Designing a nanobody against a plasmid stabilization protein from Saprospirales

Target sequence: MAGTYTVTVTPSAIADLQEALNYIAENQSLTSANSIQDEILNAIERLEKMPESHPPVRETHDVVGTKYRRIIAGNYRIIYQVDELRPEVFVIRILHVKRGPDFVRGALL

Starting nanobody, numbered sequentially along its chain: QVQLVETGGGLVQPGGSLRLSCTASGFPFNFYALTWYRQAPGKQRELVAVIGLSGSNTNYTDSVRGRFTISRDNTKNMVYLQMNSLKPEDTAVYYCNVHGGDSWGQGTQVTVSS

Here is the predicted structure of the unmutated complex.
């Protein structure tokens, strides 16, 4: 109750996830895709508590401050936004860590 | 598309119990928080219970706390509502949904009456 957040994975983040998993399944294996899916799920579940303890997204910090935060699962950055008043967490994007700064800014801004 | 089918409603006496089930398909179930809502005649749909992704993070509206239990089975894509100590004011059509979702099934009628 106090300090616990409901986590919502947005349609854009679900689309990102499906794209990543399809790519891995086609280019590596179903086992690899299932493994990263589990890592991403576990990371998202952790956001139910203390979501503000994770770093802001550096690529957008100069424009929107700490609006977007992120947590890492394998090679993926899980980008989310916190509404302290509800309290809720919205997972906005799930991007490969090698995406460059312009791509990250375009996805968020 | 998201499809949600509610079952398990019925007529029960005050003090009785019912277990509602919701079967989900068309989306990656494990990545969604799930919610039970209810709508009594002439009233707006209200939140009853919410369950987080892992099943351990639950919350309830005050009028059902201690009497109702939400649970989920991620291997079967199902969410449940165990309703104990039922009262006439629990009479409503019950709906499950993804938390914050706007697609609704037909619901399942719960009637608590002598």
């Amino acid at each position: 109750m106090a300090g616990t957040y409901t986590v919502t994975v947005t349609p854009s983040a679900i689309a990102d996830l499906q794209e990543a998993l399809n790519y891995i399944a086609e280019n590596q294996s179903l086992t690899s895709a299932n493994s990263i899916q589990d890592e991403i799920l576990n990371a998202i579940e952790r956001l139910e508590k203390m979501p503000e303890s994770h770093p802001p997204v550096r690529e957008t910090h100069d424009v929107v401050g700490t609006k977007y935060r992120r947590i890492i699962a394998g090679n993926y950055r899980i980008i989310y936004q916190v509404d302290e008043l509800r309290p809720e967490v919205f997972v906005i994007r799930i991007l490969h860590v090698k995406r460059g700064p312009d791509f990250v800014r375009g996805a968020l801004l | 598309q998201v499809q949600l089918v509610e079952t398990g409603g019925g007529l029960v006496q005050p003090g009785g119990s019912l277990r509602l089930s919701c079967t989900a398909s068309g989306f990656p179930f494990n990545f969604y928080a799930l919610t039970w809502y209810r709508q009594a005649p002439g009233k707006q749909r209200e939140l009853v219970a919410v369950i987080g992704l892992s099943g351990s993070n639950t919350n309830y509206t005050d009028s059902v706390r201690g009497r109702f239990t939400i649970s989920r089975d991620n291997t079967k894509n199902m969410v449940y509502l165990q309703m104990n100590s039922l009262k006439p004011e629990d009479t409503a059509v019950y709906y499950c949904n993804v938390h914050g979702g706007d697609s609704w099934g037909q619901g399942t009628q719960v009637t608590v009456s002598s």

All structures and binding effects described here are predictions from modelled interfaces, not measurements.

Step 1. Two mutations are made in the binder's CDR1: Pro28 to Met and Phe31 to Val. Pro28 rests against the target's Ile14, and Phe31 against its Leu17, Gln37, Leu41 and Ile44. Under this pair, predicted affinity moves downward. The model finds no reliable binding pose, and neither mutation can be blamed individually from this step. The starting design stays.

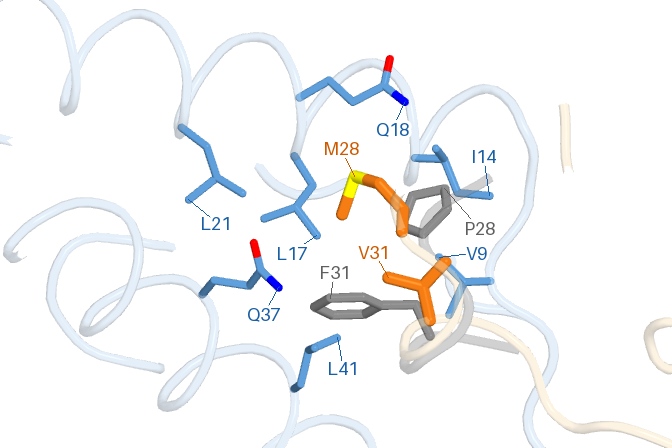
Pro28 to Met and Phe31 to Val near target Ile14, Leu17, Gln37 and Leu41, with old side chains gray, new ones orange and target residues blue. Dashes in these pictures mark polar contacts in a single prediction; the text counts only contacts that most of the models share.

Step 2. Binder Asn30, which only grazes target Leu41, is mutated to Ser. Predicted binding afterward is on par with that of the best design so far. Serine sits against Leu41, but such a small contact probably adds little, so Asn30 is retained.

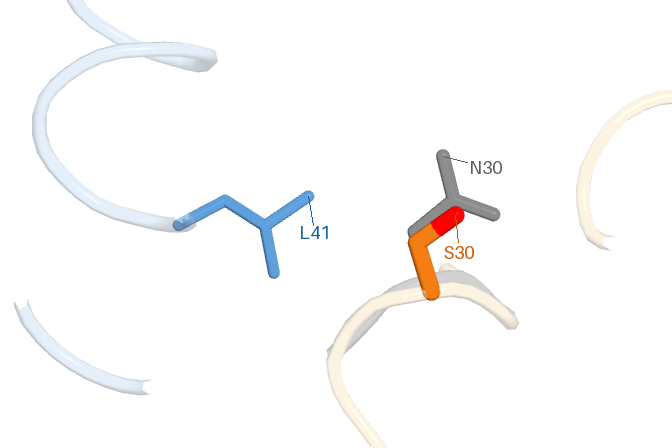
Asn30 to Ser beside target Leu41.

Step 3. Binder Pro28, next to target Ile14, is mutated to Val. The variant's modelled binding parallels that of the best design so far. Valine touches the same Ile14, so one small nonpolar side chain seems to stand in for another. The mutation is not kept.

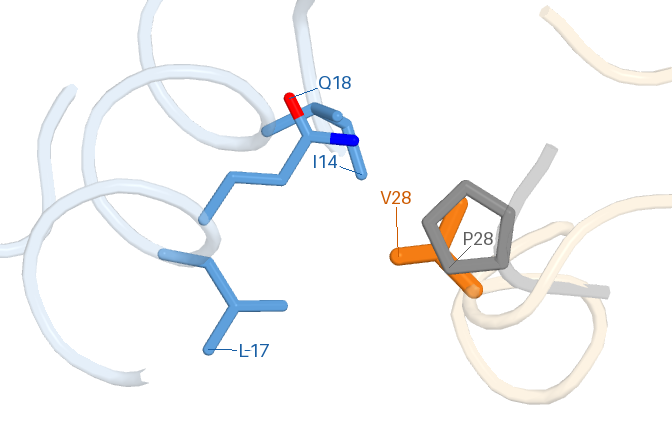
Pro28 to Val, with target Ile14, Leu17 and Gln18.

Step 4. Phe31 to Val is now made alone, replacing the binder ring that meets target Leu17, Gln37, Leu41 and Ile44. The variant is predicted to be strongly affinity-lowering and is discarded. No dependable pose emerges. Valine is hydrophobic too, but probably too short to span this largely nonpolar helical surface.

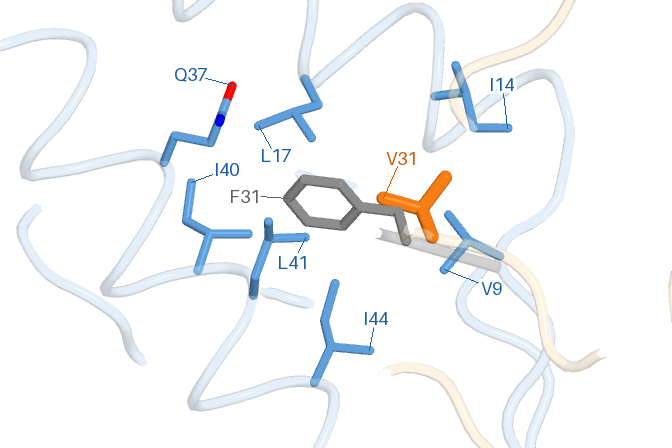
Phe31 to Val among target Leu17, Gln37, Ile40, Leu41 and Ile44.

Step 5. In the binder's CDR2, Asn57 is mutated to Asp. The asparagine touches target Thr4 and Glu48 and hydrogen-bonds to the backbone of Tyr5. The prediction is probably a worse binder, so Asn57 stays. The pose becomes uncertain. Aspartate has nearly the same shape, but it cannot donate a side-chain hydrogen bond, and its charge likely repels Glu48.

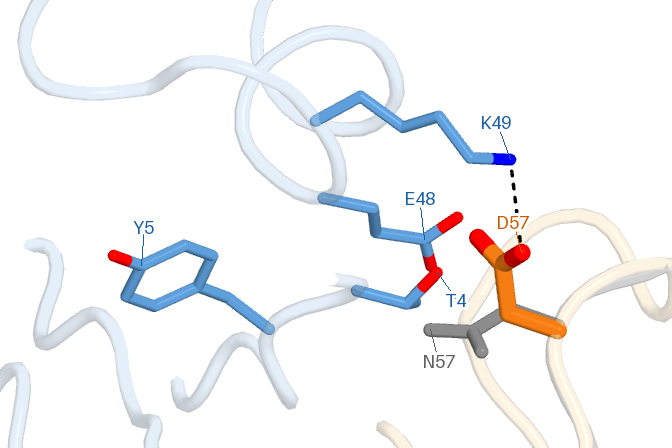
Asn57 to Asp, with target Thr4, Tyr5, Glu48 and Lys49.

Step 6. Tyr32 of the binder's CDR1, which leans on target Ile14, is mutated to Arg. Per the model, this probably impairs recognition of the target, and it is dropped. The variant cannot be placed with confidence. A long, charged side chain may fit poorly between Ile14 and the neighbouring strand.

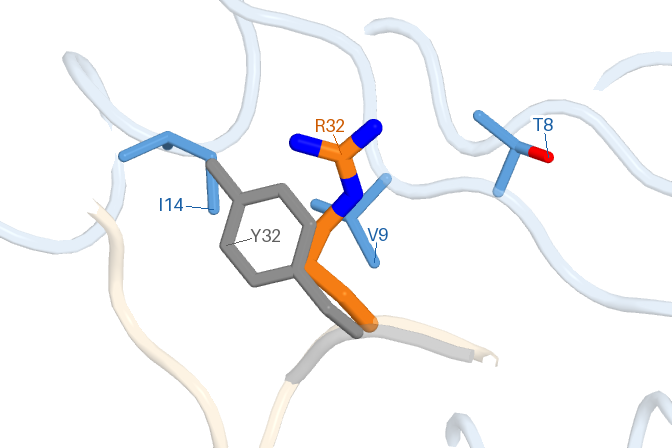
Tyr32 to Arg near target Thr8, Val9 and Ile14.

Step 7. In the binder's CDR3, His99 is mutated to Asp. The histidine contacts target Thr6 and hydrogen-bonds to Glu88. Under this mutation, computed affinity moves sharply downward, so His99 remains. No convincing complex forms in the model. The likely reason is that a hydrogen-bond partner for Glu88 has become a second negative charge facing it.

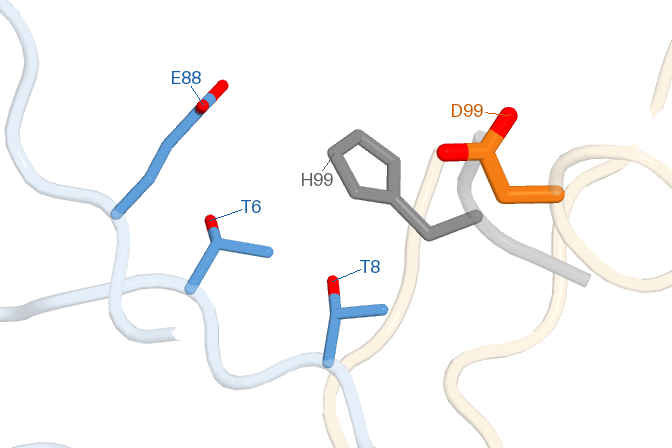
His99 to Asp, with target Thr6, Thr8 and Glu88.

Step 8. Binder Pro28, in contact with target Ile14, is mutated to Glu. Expected binding is far worse than that of the best design so far, and the mutation is rejected. The model settles on no clear pose. Since valine was tolerated, the trouble is probably the carboxylate, which is costly to strip of water beside a hydrophobic residue.

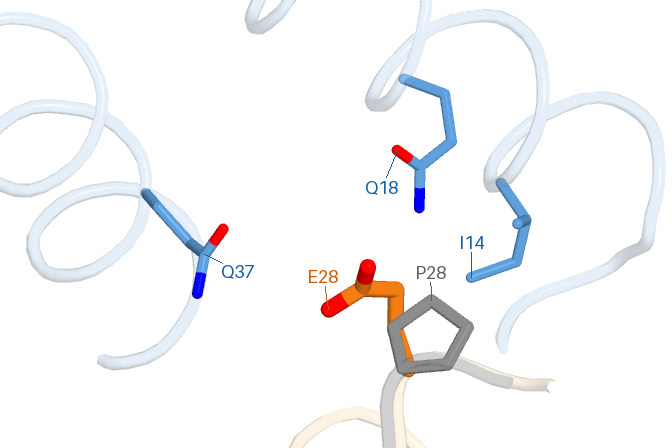
Pro28 to Glu, laid onto the earlier design's pose, with target Ile14, Gln18 and Gln37.

Step 9. The binder's CDR2 takes two mutations, Leu53 to Arg and Asn57 to Ile. Leu53 lies against target Ile44 and Glu45, and its backbone hydrogen-bonds to Glu48. Asn57 touches Thr4 and Glu48 and bonds to the Tyr5 backbone. The variant's predicted binding greatly underperforms the best design so far, and both mutations are dropped. Its pose is unreliable. A charge beside Ile44, the loss of the asparagine's hydrogen bond, or both could be responsible.

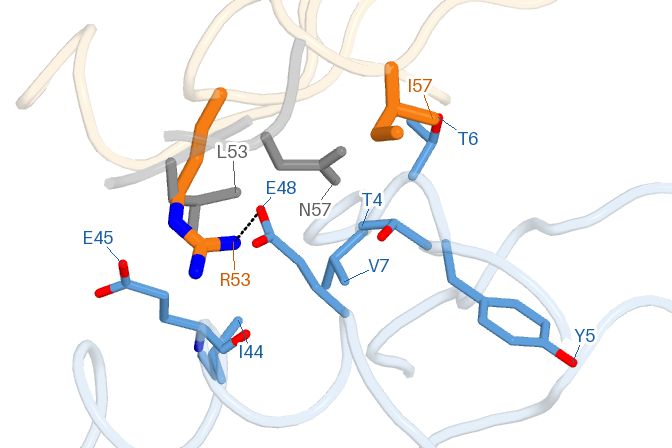
Leu53 to Arg and Asn57 to Ile, with target Thr4, Tyr5, Ile44, Glu45 and Glu48.

Step 10. Binder Tyr32, whose ring touches target Ile14, is mutated to Gln. The variant is predicted to be affinity-enhancing and becomes the best design so far. Gln32 gives up the Ile14 contact and hydrogen-bonds to the backbone of target Val9. Compared with arginine, this shorter, neutral side chain seems better suited to the exposed backbone of that strand.

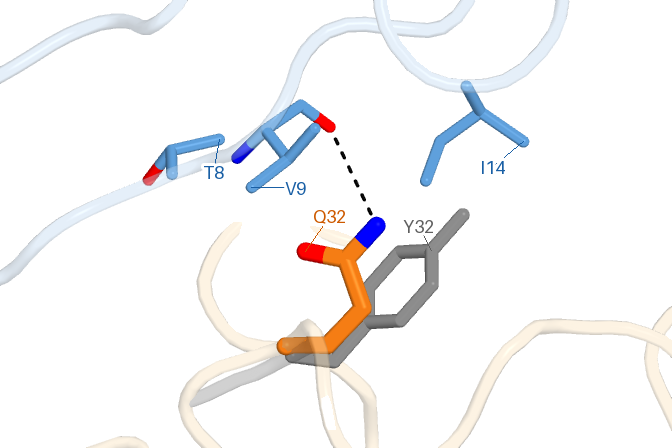
Tyr32 to Gln near target Thr8, Val9 and Ile14.

Step 11. On the design carrying Gln32, Ala33 is mutated to Val. This CDR1 alanine just brushes target Thr6 and Val7. The model's verdict is probably a much worse binder, so Ala33 stays. No trustworthy pose is found. A light contact need not mean spare room: two extra methyl groups may crowd the target strand or disturb the binder's own loop.

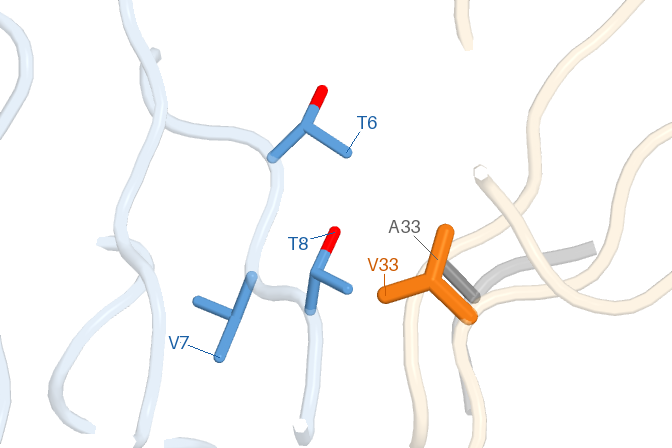
Ala33 to Val beside target Thr6, Val7 and Thr8.

Step 12. Binder Phe31, which in this design contacts target Ile40 as well as Leu17, Gln37, Leu41 and Ile44, is mutated to Ile. Per the model, this probably impairs recognition severely, and it is not kept. The binding mode is again undefined. Isoleucine is larger than valine, but its branched shape apparently cannot replace a broad, flat ring.

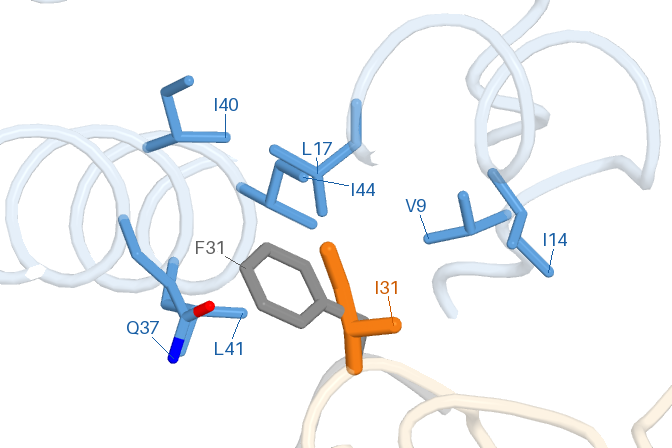
Phe31 to Ile among target Leu17, Gln37, Ile40, Leu41 and Ile44.

Step 13. Binder Leu53 is mutated to Glu. The leucine nestles against target Ile44 and Glu45, with its backbone bonded to Glu48. Under this mutation, modelled affinity moves steeply downward, so Leu53 is retained. The complex cannot be modelled reliably. Glutamate probably loses the hydrophobic contact with Ile44 while bringing negative charge toward two target glutamates.

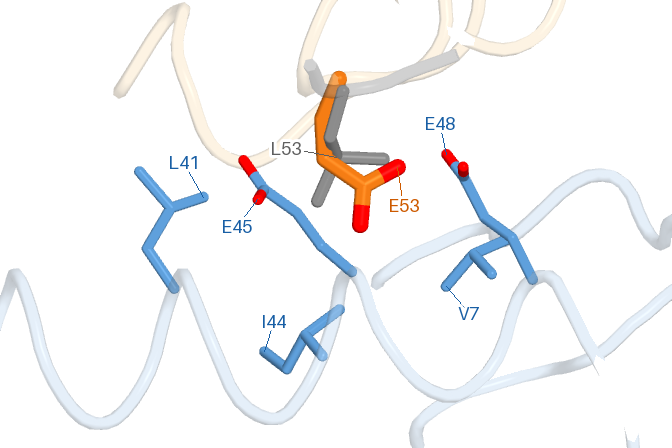
Leu53 to Glu, laid onto the earlier design's pose, with target Ile44, Glu45 and Glu48.

Step 14. The binder receives Pro28 to Phe in CDR1 and Gly100 to Asn in CDR3. Pro28 touches only target Ile14, and Gly100 has no lasting target contact. Predicted binding after the pair is better than that of the best design so far, and both are carried forward. Phe28 reaches across target Ile14, Leu17, Gln18 and Leu21, while Asn100 hydrogen-bonds to Glu88. Wider hydrophobic coverage and the added bond could each help, but their shares cannot be separated.

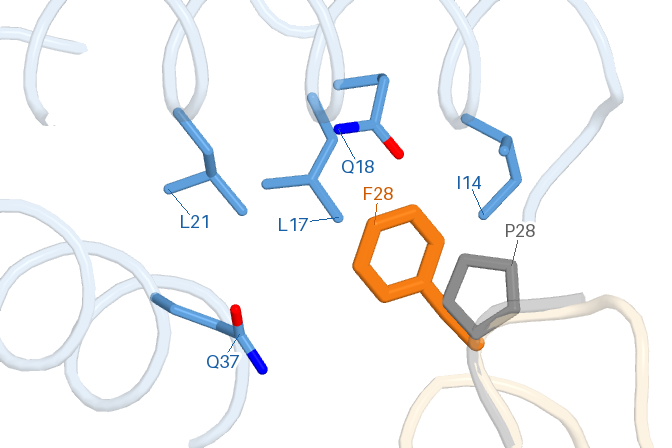
Pro28 to Phe, with target Ile14, Leu17, Gln18 and Leu21.

Step 15. Binder Asn30, now resting on target Leu41, is mutated to Arg. The variant's computed binding parallels that of the best design so far, so Asn30 stays. Arg30 keeps the Leu41 contact and adds a salt bridge to target Asp38. Such a bridge may gain little if water already satisfies both charges.

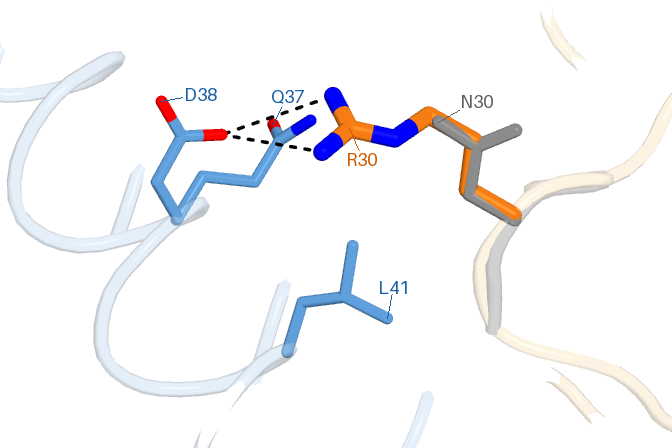
Asn30 to Arg near target Gln37, Asp38 and Leu41.

Step 16. Binder Phe31, still set against target Leu17, Gln37, Ile40, Leu41 and Ile44, is mutated to Thr. The variant is predicted to be strongly affinity-lowering and is set aside. It has no well-defined pose. Threonine likely shares valine's lack of reach and also brings a hydroxyl to a mostly nonpolar patch.

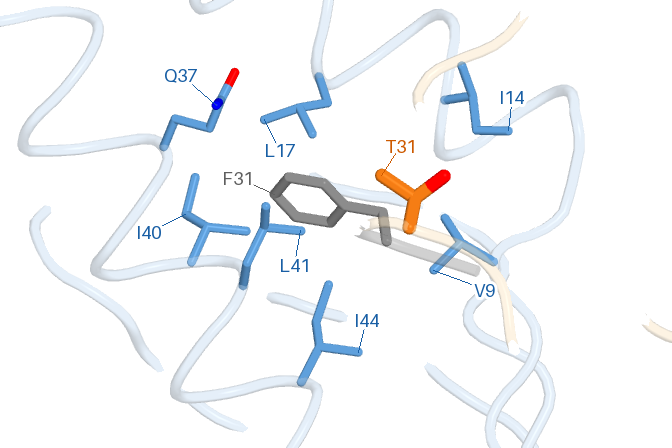
Phe31 to Thr among target Leu17, Gln37, Ile40, Leu41 and Ile44.

Step 17. Gly55 in the binder's CDR2, which makes no consistent target contact, is mutated to Ala. The prediction is probably a better binder, and this becomes the best design so far. Ala55 makes no consistent contact either, but the backbone of binder Ser54 and binder Asn57 each gain a hydrogen bond to target Glu48. Alanine allows fewer backbone conformations than glycine, so it may hold the loop in a shape that suits Glu48.

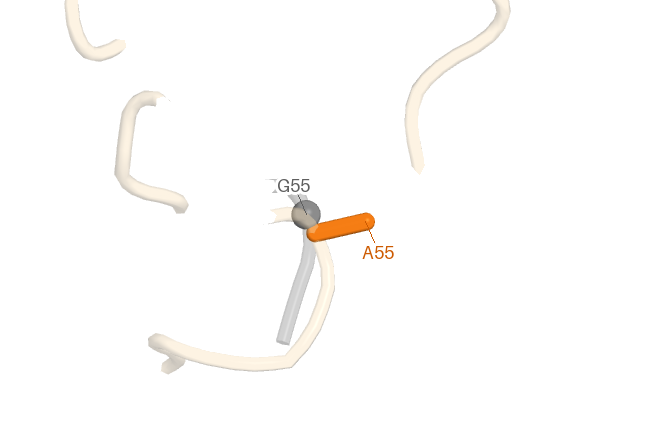
Gly55 to Ala, with no target residue near enough to be drawn.

Step 18. The binder receives Leu53 to Tyr and Asn100 to Phe. Leu53 contacts target Ile44 and Glu45 and bonds through its backbone to Glu48, while Asn100 hydrogen-bonds to Glu88. Per the model, the pair probably impairs recognition greatly, and neither is kept. No credible pose results. Tyrosine may be too bulky for the leucine's site, and phenylalanine cannot make the hydrogen bond to Glu88, but this step cannot tell the two effects apart.

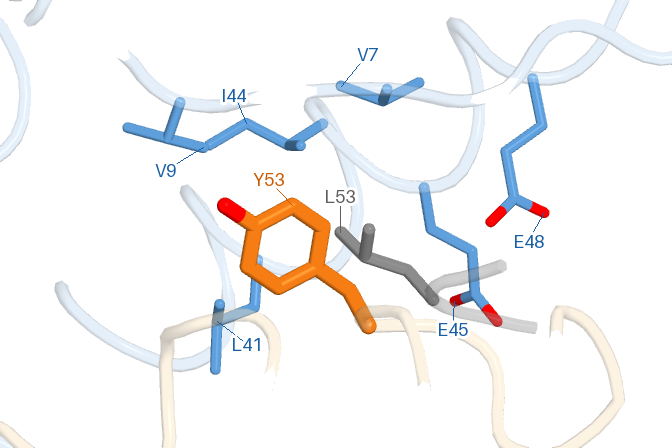
Leu53 to Tyr, with target Leu41, Ile44, Glu45 and Glu48.

The best design overall is the one from step 17, carrying Pro28 to Phe, Tyr32 to Gln, Gly55 to Ala and Gly100 to Asn. It is predicted to bind far better than the starting nanobody, and its interface is modelled with confidence.

Final sequence: QVQLVETGGGLVQPGGSLRLSCTASGFFFNFQALTWYRQAPGKQRELVAVIGLSASNTNYTDSVRGRFTISRDNTKNMVYLQMNSLKPEDTAVYYCNVHNGDSWGQGTQVTVSS

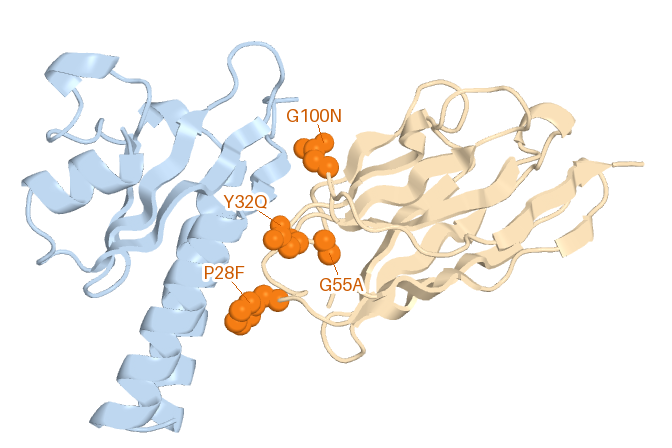
The whole final complex, with the target pale blue, the binder pale orange and the side chains that differ from the start as orange spheres.

The predictions favor a binder that covers the target's hydrophobic helical surface with large nonpolar side chains. Binder Phe31 is the clearest anchor, meeting target Leu17, Gln37, Ile40, Leu41 and Ile44. Binder Leu53 covers target Ile44 and Glu45. Position 28 accepts nonpolar residues, and phenylalanine there extends to target Leu21, although its predicted benefit is seen only together with Asn100.

Around this core, the predictions favor neutral hydrogen-bonding groups. Binder Gln32 and Asn57 engage the target backbone at Val9 and Tyr5, while His99 and Asn100 engage target Glu88. Target Glu48 takes bonds from Asn57 and the backbones of Leu53 and Ser54, apparently helped by alanine at binder position 55. Position 30 is permissive, with Asn, Ser and Arg faring alike.

The predictions argue against acidic residues at binder positions 28, 53, 57 and 99, where they face hydrophobic surface or target glutamates. They also disfavor arginine at 32, valine in place of the small Ala33, and smaller, branched replacements for the ring of Phe31.